User: The target is a (d)CMP kinase from a bacterium of the candidate phyla: MTQRKKKIVIVVGGPGGSGTSTISKMLSERFDVPRIYAGDLYREEAKESDIESFEEFLQEMSKGGNSLDLEIDSMLEEYVLKGDIVIDSKVFGAICKKKGIECNVSIWLDAKLSVRAKRHLNRENVKGIKRLVRYIQILLNLKQRYKIDREKYHRLYKIKYEKPSLYYDIVLDTSNLNEVETFNLILGKIKDGRYITE

The starting design is an 82-residue minibinder: NFLRRFIFEVFADFLEEILRERAERGNITPESIREAFREKRDEVKDFIRSIKGMSKEERKEAFELVDDIAEVFLEALLEFLQ

Here is the predicted structure of the unmutated complex.
Amino acid sequence: MTQRKKKIVIVVGGPGGSGTSTISKMLSERFDVPRIYAGDLYREEAKESDIESFEEFLQEMSKGGNSLDLEIDSMLEEYVLKGDIVIDSKVFGAICKKKGIECNVSIWLDAKLSVRAKRHLNRENVKGIKRLVRYIQILLNLKQRYKIDREKYHRLYKIKYEKPSLYYDIVLDTSNLNEVETFNLILGKIKDGRYITE
Amino acid sequence: NFLRRFIFEVFADFLEEILRERAERGNITPESIREAFREKRDEVKDFIRSIKGMSKEERKEAFELVDDIAEVFLEALLEFLQ
């Protein structure tokens, strides 16, 4: 029997507004493997609860010591073992590194807080002075989310969330890059690093 | 969180007031804006001190929240006015 083609496992992480969803979808298409977004797994668990609001569900789960976070990360580990996948998860690449779970490449996308806030704002149709107030609201929400995530991931996994270069093969600041520029740069780095051979 | 929303709305109203004054009276300096924000921040902290039943720890957290929100409003406004 001939040996099967080597499995491809790509992990994409980063804070909201850094381009992870777009890039993970583009990588899924380029390498012809399915994509899993960790947020979808949380939503499936919320559907099986009797709590109708997703935001309320997340708040209730965090009160319980974050056992759902651990369960979801375990499910992602099973996807890595099956192979042939792109995983879009904020911190899973760092978890893999700490646990010695191999993937072909892990990619961290980041951007300046102001750029991430503007990307979120551009999805809304807000004009005039209300646009500035909404921008500030988004900035504050992103700052708070970062603080919560940093504290959570340090508590759960001893991850230094502010130092992605400790865990990820490729770390990019996307502040001055569009989607196509970011994607082409990532493909170049994958090729130069020989993380994936086709 | 009620306190965070309250603080946000206070500074949002204040920002709109500053922009209205600029439109009516012409250009205002970055230095005057920084002083105005410092004064508003102190005013909000004085209001928080008046809230009964708040522990020292809760008050410290509230003051830090006021400082954080005020700073984001200030920096965003100064950038907008550039």
């Amino acid at each position: 029997m001939t040996q099967r083609k080597k499995k491809i496992v790509i992990v994409v992480g980063g804070p909201g507004g850094s381009g992870t969803s777009t890039i993970s979808k583009m990588l899924s298409e380029r390498f012809d493997v399915p994509r899993i977004y960790a947020g979808d797994l949380y939503r499936e668990e919320a559907k099986e609860s009797d709590i109708e609001s997703f935001e309320e569900f997340l708040q209730e789960m965090s009160k319980g010591g974050n056992s759902l976070d651990l369960e979801i990360d375990s499910m992602l580990e099973e996807y890595v073992l099956k192979g042939d996948i792109v995983i879009d998860s904020k911190v899973f690449g760092a978890i893999c590194k700490k646990k010695g779970i191999e993937c072909n490449v892990s990619i961290w996308l980041d951007a300046k807080l102001s750029v991430r806030a503007k990307r979120h704002l551009n999805r809304e149709n807000v004009k005039g002075i209300k646009r500035l107030v909404r921008y500030i609201q988004i900035l504050l929400n992103l700052k708070q989310r970062y603080k919560i995530d940093r504290e959570k991931y340090h508590r759960l996994y001893k991850i230094k969330y502010e130092k992605p270069s400790l865990y990820y093969d490729i770390v990019l600041d996307t502040s001055n890059l569009n989607e196509v520029e970011t994607f082409n740069l990532i493909l170049g780095k994958i090729k130069d690093g020989r993380y994936i051979t086709e | 969180n009620f306190l965070r929303r309250f603080i946000f709305e206070v500074f949002a109203d204040f920002l709109e007031e500053i922009l209205r004054e600029r439109a009516e009276r012409g250009n205002i300096t970055p230095e005057s804006i920084r002083e105005a924000f410092r004064e508003k921040r102190d005013e909000v902290k004085d209001f928080i001190r008046s809230i009964k039943g708040m522990s020292k720890e809760e008050r410290k957290e509230a003051f830090e929240l006021v400082d954080d929100i005020a700073e984001v409003f200030l920096e965003a406004l100064l950038e907008f006015l550039q």

Where do they meet?

Reply: All structures and outcomes here are computed, not measured. Binder helices 1 and 3 lie against a helical stretch of the target with a hydrophobic face formed by Ile129, Leu132, Val133, Ile136, Leu139 and Leu140. Target Lys118, Lys143 and Lys147 lie nearby. Each trial is compared with the baseline, the best design so far.

User: What does Glu16→Phe do in binder helix 1?

Reply: It is predicted to strengthen binding and enters the baseline. Glu16 only grazes target Ile129 and Val133, whereas the ring rests against Ile129, probably a better match for this nonpolar patch. Elsewhere, binder Asp68 gains a salt bridge to target Lys143.

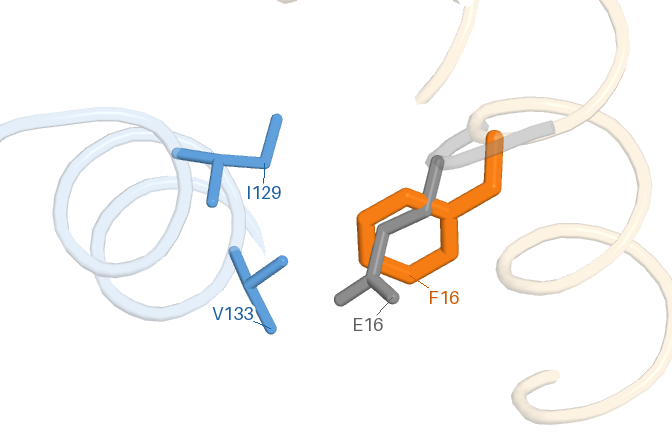
Glu16→Phe, with the old side chain in gray, the new one in orange, and target Ile129 and Val133 in blue. Each close-up shows one of several predicted models, with close polar atoms joined by dashes; a bond that most other predictions lack is treated as absent in the text.

User: And Glu79→Gly, in helix 3?

Reply: A large predicted loss, so Glu79 stays. The glutamate forms a salt bridge with target Lys118 and a hydrogen bond with Tyr135. Glycine can make neither and may also loosen the helix, though the variant's placement on the target is too uncertain to describe.

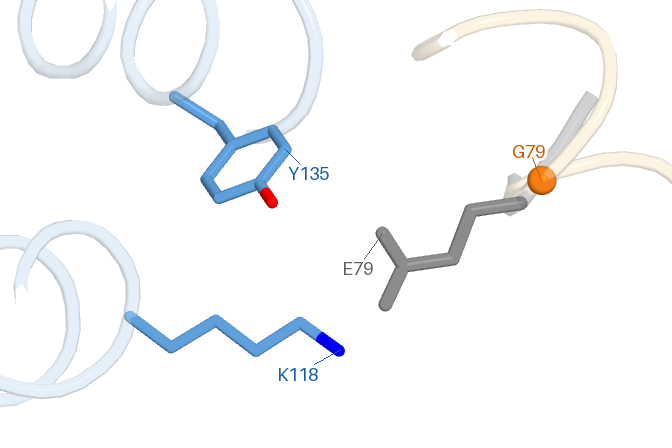
Glu79→Gly beside target Lys118 and Tyr135.

User: What about Phe80→Leu, next door?

Reply: Predicted binding is about the same, and the baseline stands. Phenylalanine sits against target Leu132, which leucine hardly reaches. That contact may matter little, or shifts along binder helix 1 may compensate.

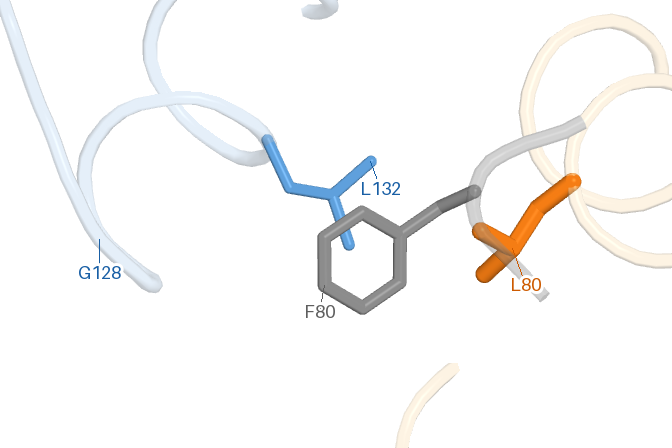
Phe80→Leu near target Gly128 and Leu132.

User: How does Asp68→Glu/Phe80→Trp fare?

Reply: This helix 3 pair is computed to be favorable, and both are carried forward. Asp68 forms salt bridges with target Lys143 and Lys147; the longer Glu68 keeps the bridge to Lys147 and lies against Lys143. Trp80 covers target Leu132, as phenylalanine does, with a broader ring. Neither substitution can be credited alone.

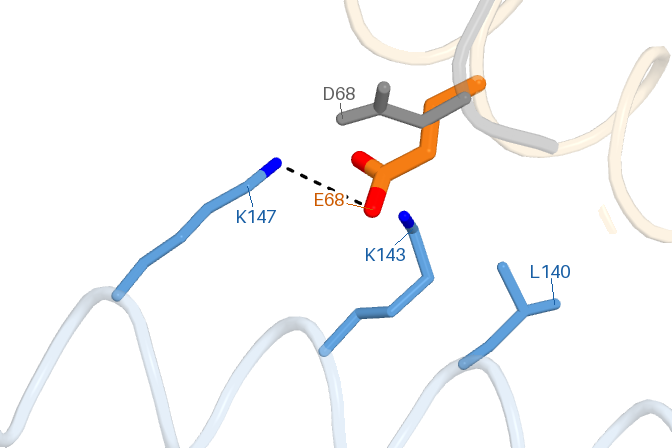
Asp68→Glu with target Leu140, Lys143 and Lys147.

User: What happens with Ala12→Lys?

Reply: It gives a predicted gain and joins the baseline. Alanine at this helix 1 position has no lasting contact, while lysine reaches target Val133, presumably using the hydrocarbon part of its long side chain. Binder Val72 also picks up a contact with target Ile136.

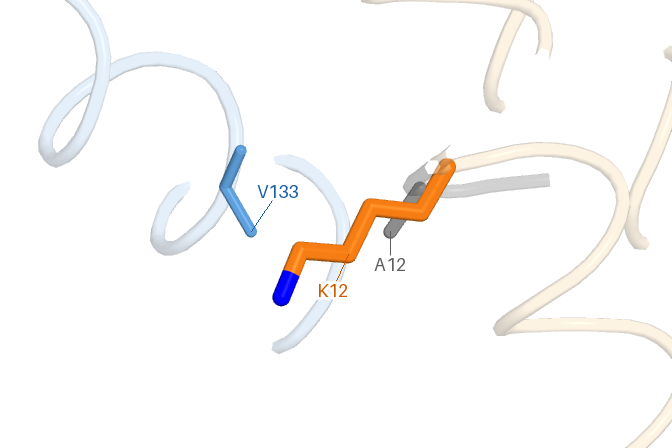
Ala12→Lys beside target Val133.

User: And Val10→Ala/Leu19→Ile, both in helix 1?

Reply: The pair is computed to be roughly neutral and is not kept. Position 10 makes no steady contact either way, and isoleucine meets target Ile129 just as leucine does, consistent with their similar size and chemistry.

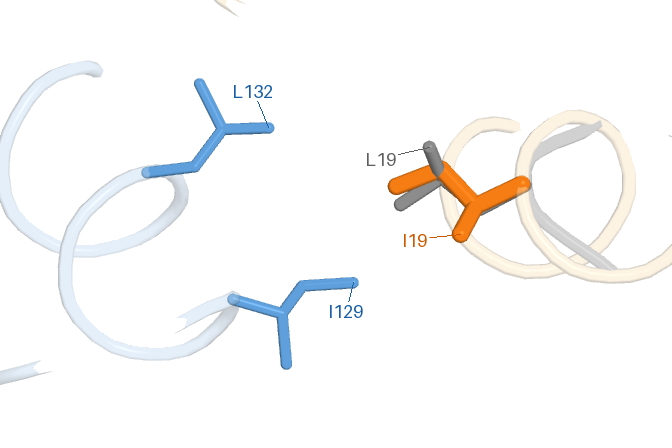
Leu19→Ile near target Ile129 and Leu132.

User: What does Phe8→Asp do?

Reply: It is predicted to weaken binding, so Phe8 remains. From helix 1, the ring lies across target Gln137 and Leu140, whereas aspartate only brushes Leu140. Binder Lys12 and Val72 also lose their respective contacts with target Val133 and Ile136. A short, charged side chain seems a poor cover for this surface.

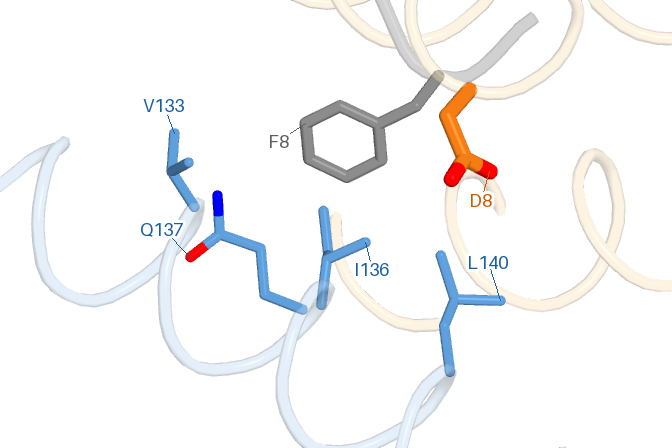
Phe8→Asp with target Val133, Ile136, Gln137 and Leu140.

User: How about Leu15→Glu, further along that helix?

Reply: It is far inferior by the score and is dropped. Both side chains touch target Leu132, so the contacts alone do not explain this. A likely cost is drawing a charged group out of water and against a hydrophobic residue.

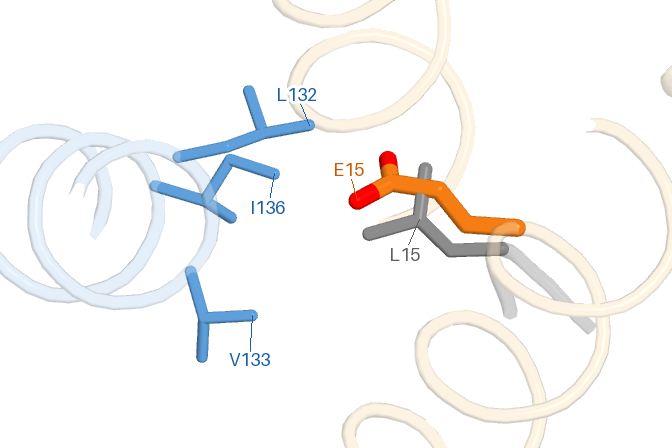
Leu15→Glu facing target Leu132, Val133 and Ile136.

User: What comes of Phe16→Tyr?

Reply: Predicted binding hardly changes, and Phe16 stays. In the current baseline, phenylalanine touches both target Ile129 and Val133, and tyrosine does too, so the hydroxyl appears to add little. Binder Glu79 loses its hydrogen bond to target Tyr135 without evident cost.

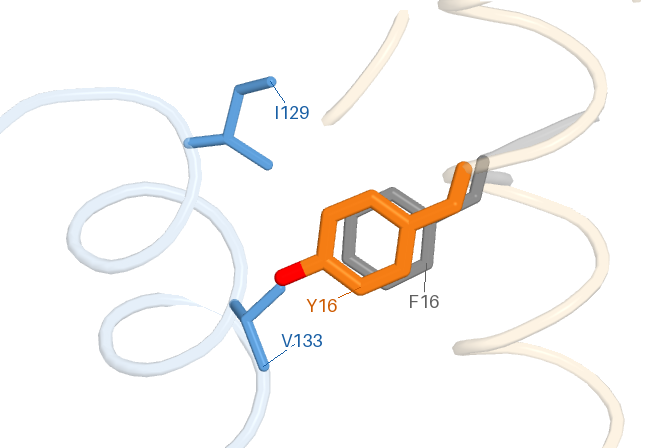
Phe16→Tyr beside target Ile129 and Val133.

User: And Phe16→Met?

Reply: It is about level by the score, leaving the baseline unchanged. Methionine keeps the contact with target Ile129 but not Val133. Together, the variants suggest that position 16 needs hydrophobic bulk against Ile129, aromatic or otherwise.

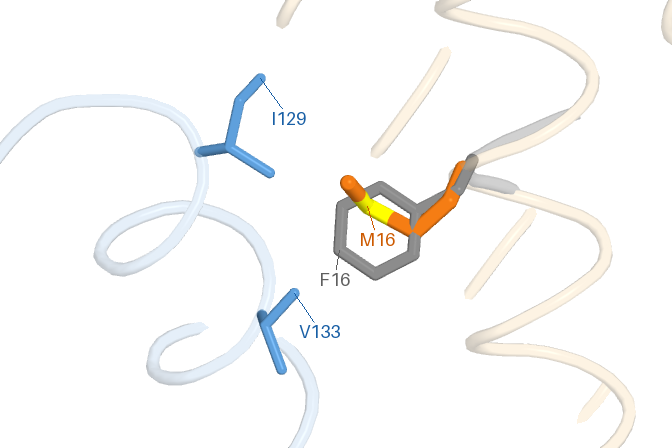
Phe16→Met beside target Ile129 and Val133.

User: What does the trial of Glu79→Arg show?

Reply: The substitution is computed to be strongly unfavorable and is discarded. The links to target Lys118 and Tyr135 disappear, and arginine finds no stable partner. As with glycine, losing the acid is the likely cause, and Lys118 may also repel the new positive charge.

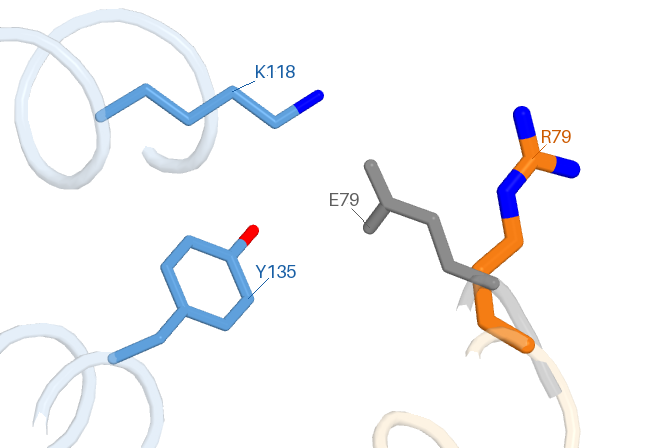
Glu79→Arg near target Lys118 and Tyr135.

User: How does Ala76→Val do, in helix 3?

Reply: It brings a predicted loss, so alanine is retained. Both residues sit against target Tyr135 and Ile136, but with valine, binder Val72 loses Ile136 and binder Glu79 loses its hydrogen bond to Tyr135. The branched side chain may crowd a close fit, and valine is generally less suited to helices.

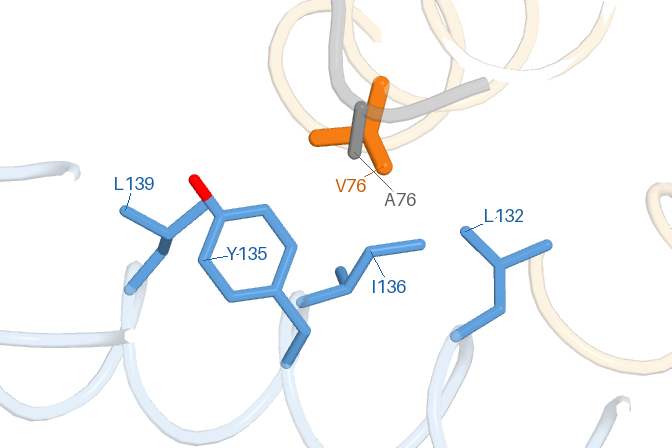
Ala76→Val with target Leu132, Tyr135, Ile136 and Leu139.

User: What about Leu15→Gln/Leu77→Met?

Reply: Together they are predicted to weaken binding greatly, and neither is kept. Gln15 still meets target Leu132, while position 77, in helix 3, loses a marginal contact with that residue. Such small changes explain little. A polar residue at 15 is a plausible cause, given the glutamate result, but Met77 may contribute.

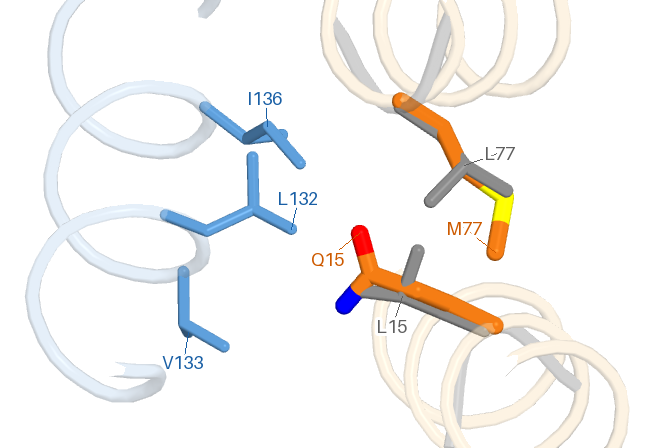
Leu15→Gln/Leu77→Met near target Leu132, Val133 and Ile136.

User: And Glu68→Gly?

Reply: It is inferior by the score, so Glu68 remains. Glycine gives up the salt bridge to target Lys147 and the contact with Lys143, leaving only a faint touch on Leu140. Lost charge pairing probably matters, perhaps along with a more flexible helix.

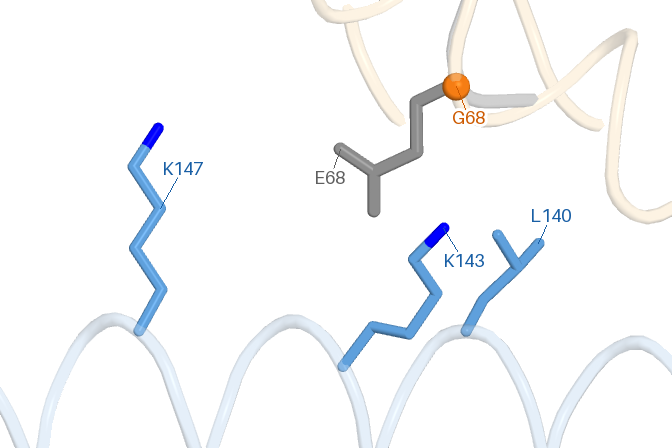
Glu68→Gly with target Leu140, Lys143 and Lys147.

User: What happens with Arg4→Ser/Glu79→Asp?

Reply: The pair is computed to be unfavorable and is set aside. Arg4, in helix 1, donates a hydrogen bond to the backbone of target Leu140, whereas serine has no steady contact. The shorter Asp79 keeps the salt bridge to target Lys118 but loses the hydrogen bond to Tyr135. Either substitution, or both, could be responsible.

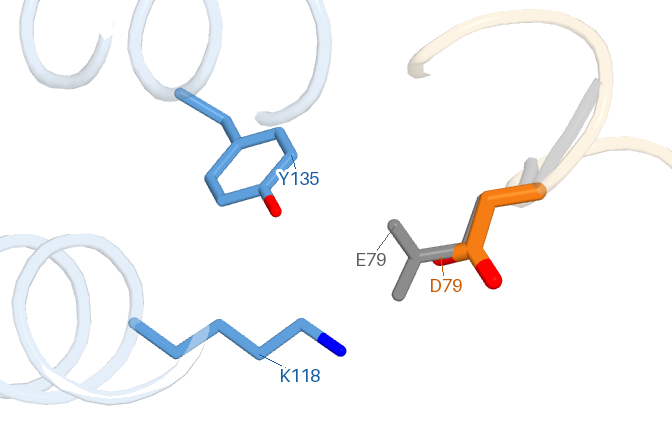
Glu79→Asp beside target Lys118 and Tyr135.

User: Which design is best overall?

Reply: The one carrying Ala12→Lys/Glu16→Phe/Asp68→Glu/Phe80→Trp. It is far superior to the start by the score, and its interface is predicted with confidence. Its sequence is: NFLRRFIFEVFKDFLFEILRERAERGNITPESIREAFREKRDEVKDFIRSIKGMSKEERKEAFELVDEIAEVFLEALLEWLQ

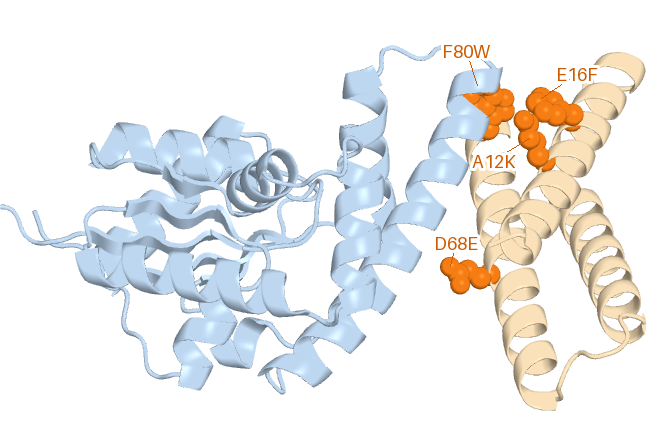
The final complex, with the target in pale blue, the binder in pale orange and the side chains that differ from the start as orange spheres.

User: What does this target want from a binder?

Reply: The predictions favor hydrophobic cover for the target's nonpolar face, with acids placed at the flanking lysines. On binder helix 1, that means Phe8 against target Gln137 and Leu140, Leu15 against Leu132, and a large, mostly nonpolar residue at 16 against Ile129, where Phe, Tyr and Met do about equally well. At binder position 12, lysine reaches target Val133 and is preferred to alanine.

On helix 3, they favor Glu79 paired with target Lys118, an acid at 68 near target Lys143 and Lys147, and a small alanine at 76. Position 80 accepts different hydrophobic residues, with tryptophan's own contribution unresolved, as is that of binder Arg4. Binder Ile69, Val72 and Phe73 complete the modelled hydrophobic contact but are never varied.

The largest predicted losses come with glycine or arginine at 79 and with designs that put a charged or polar residue at 15. The predictions also argue against aspartate at 8, glycine at 68 and valine at 76.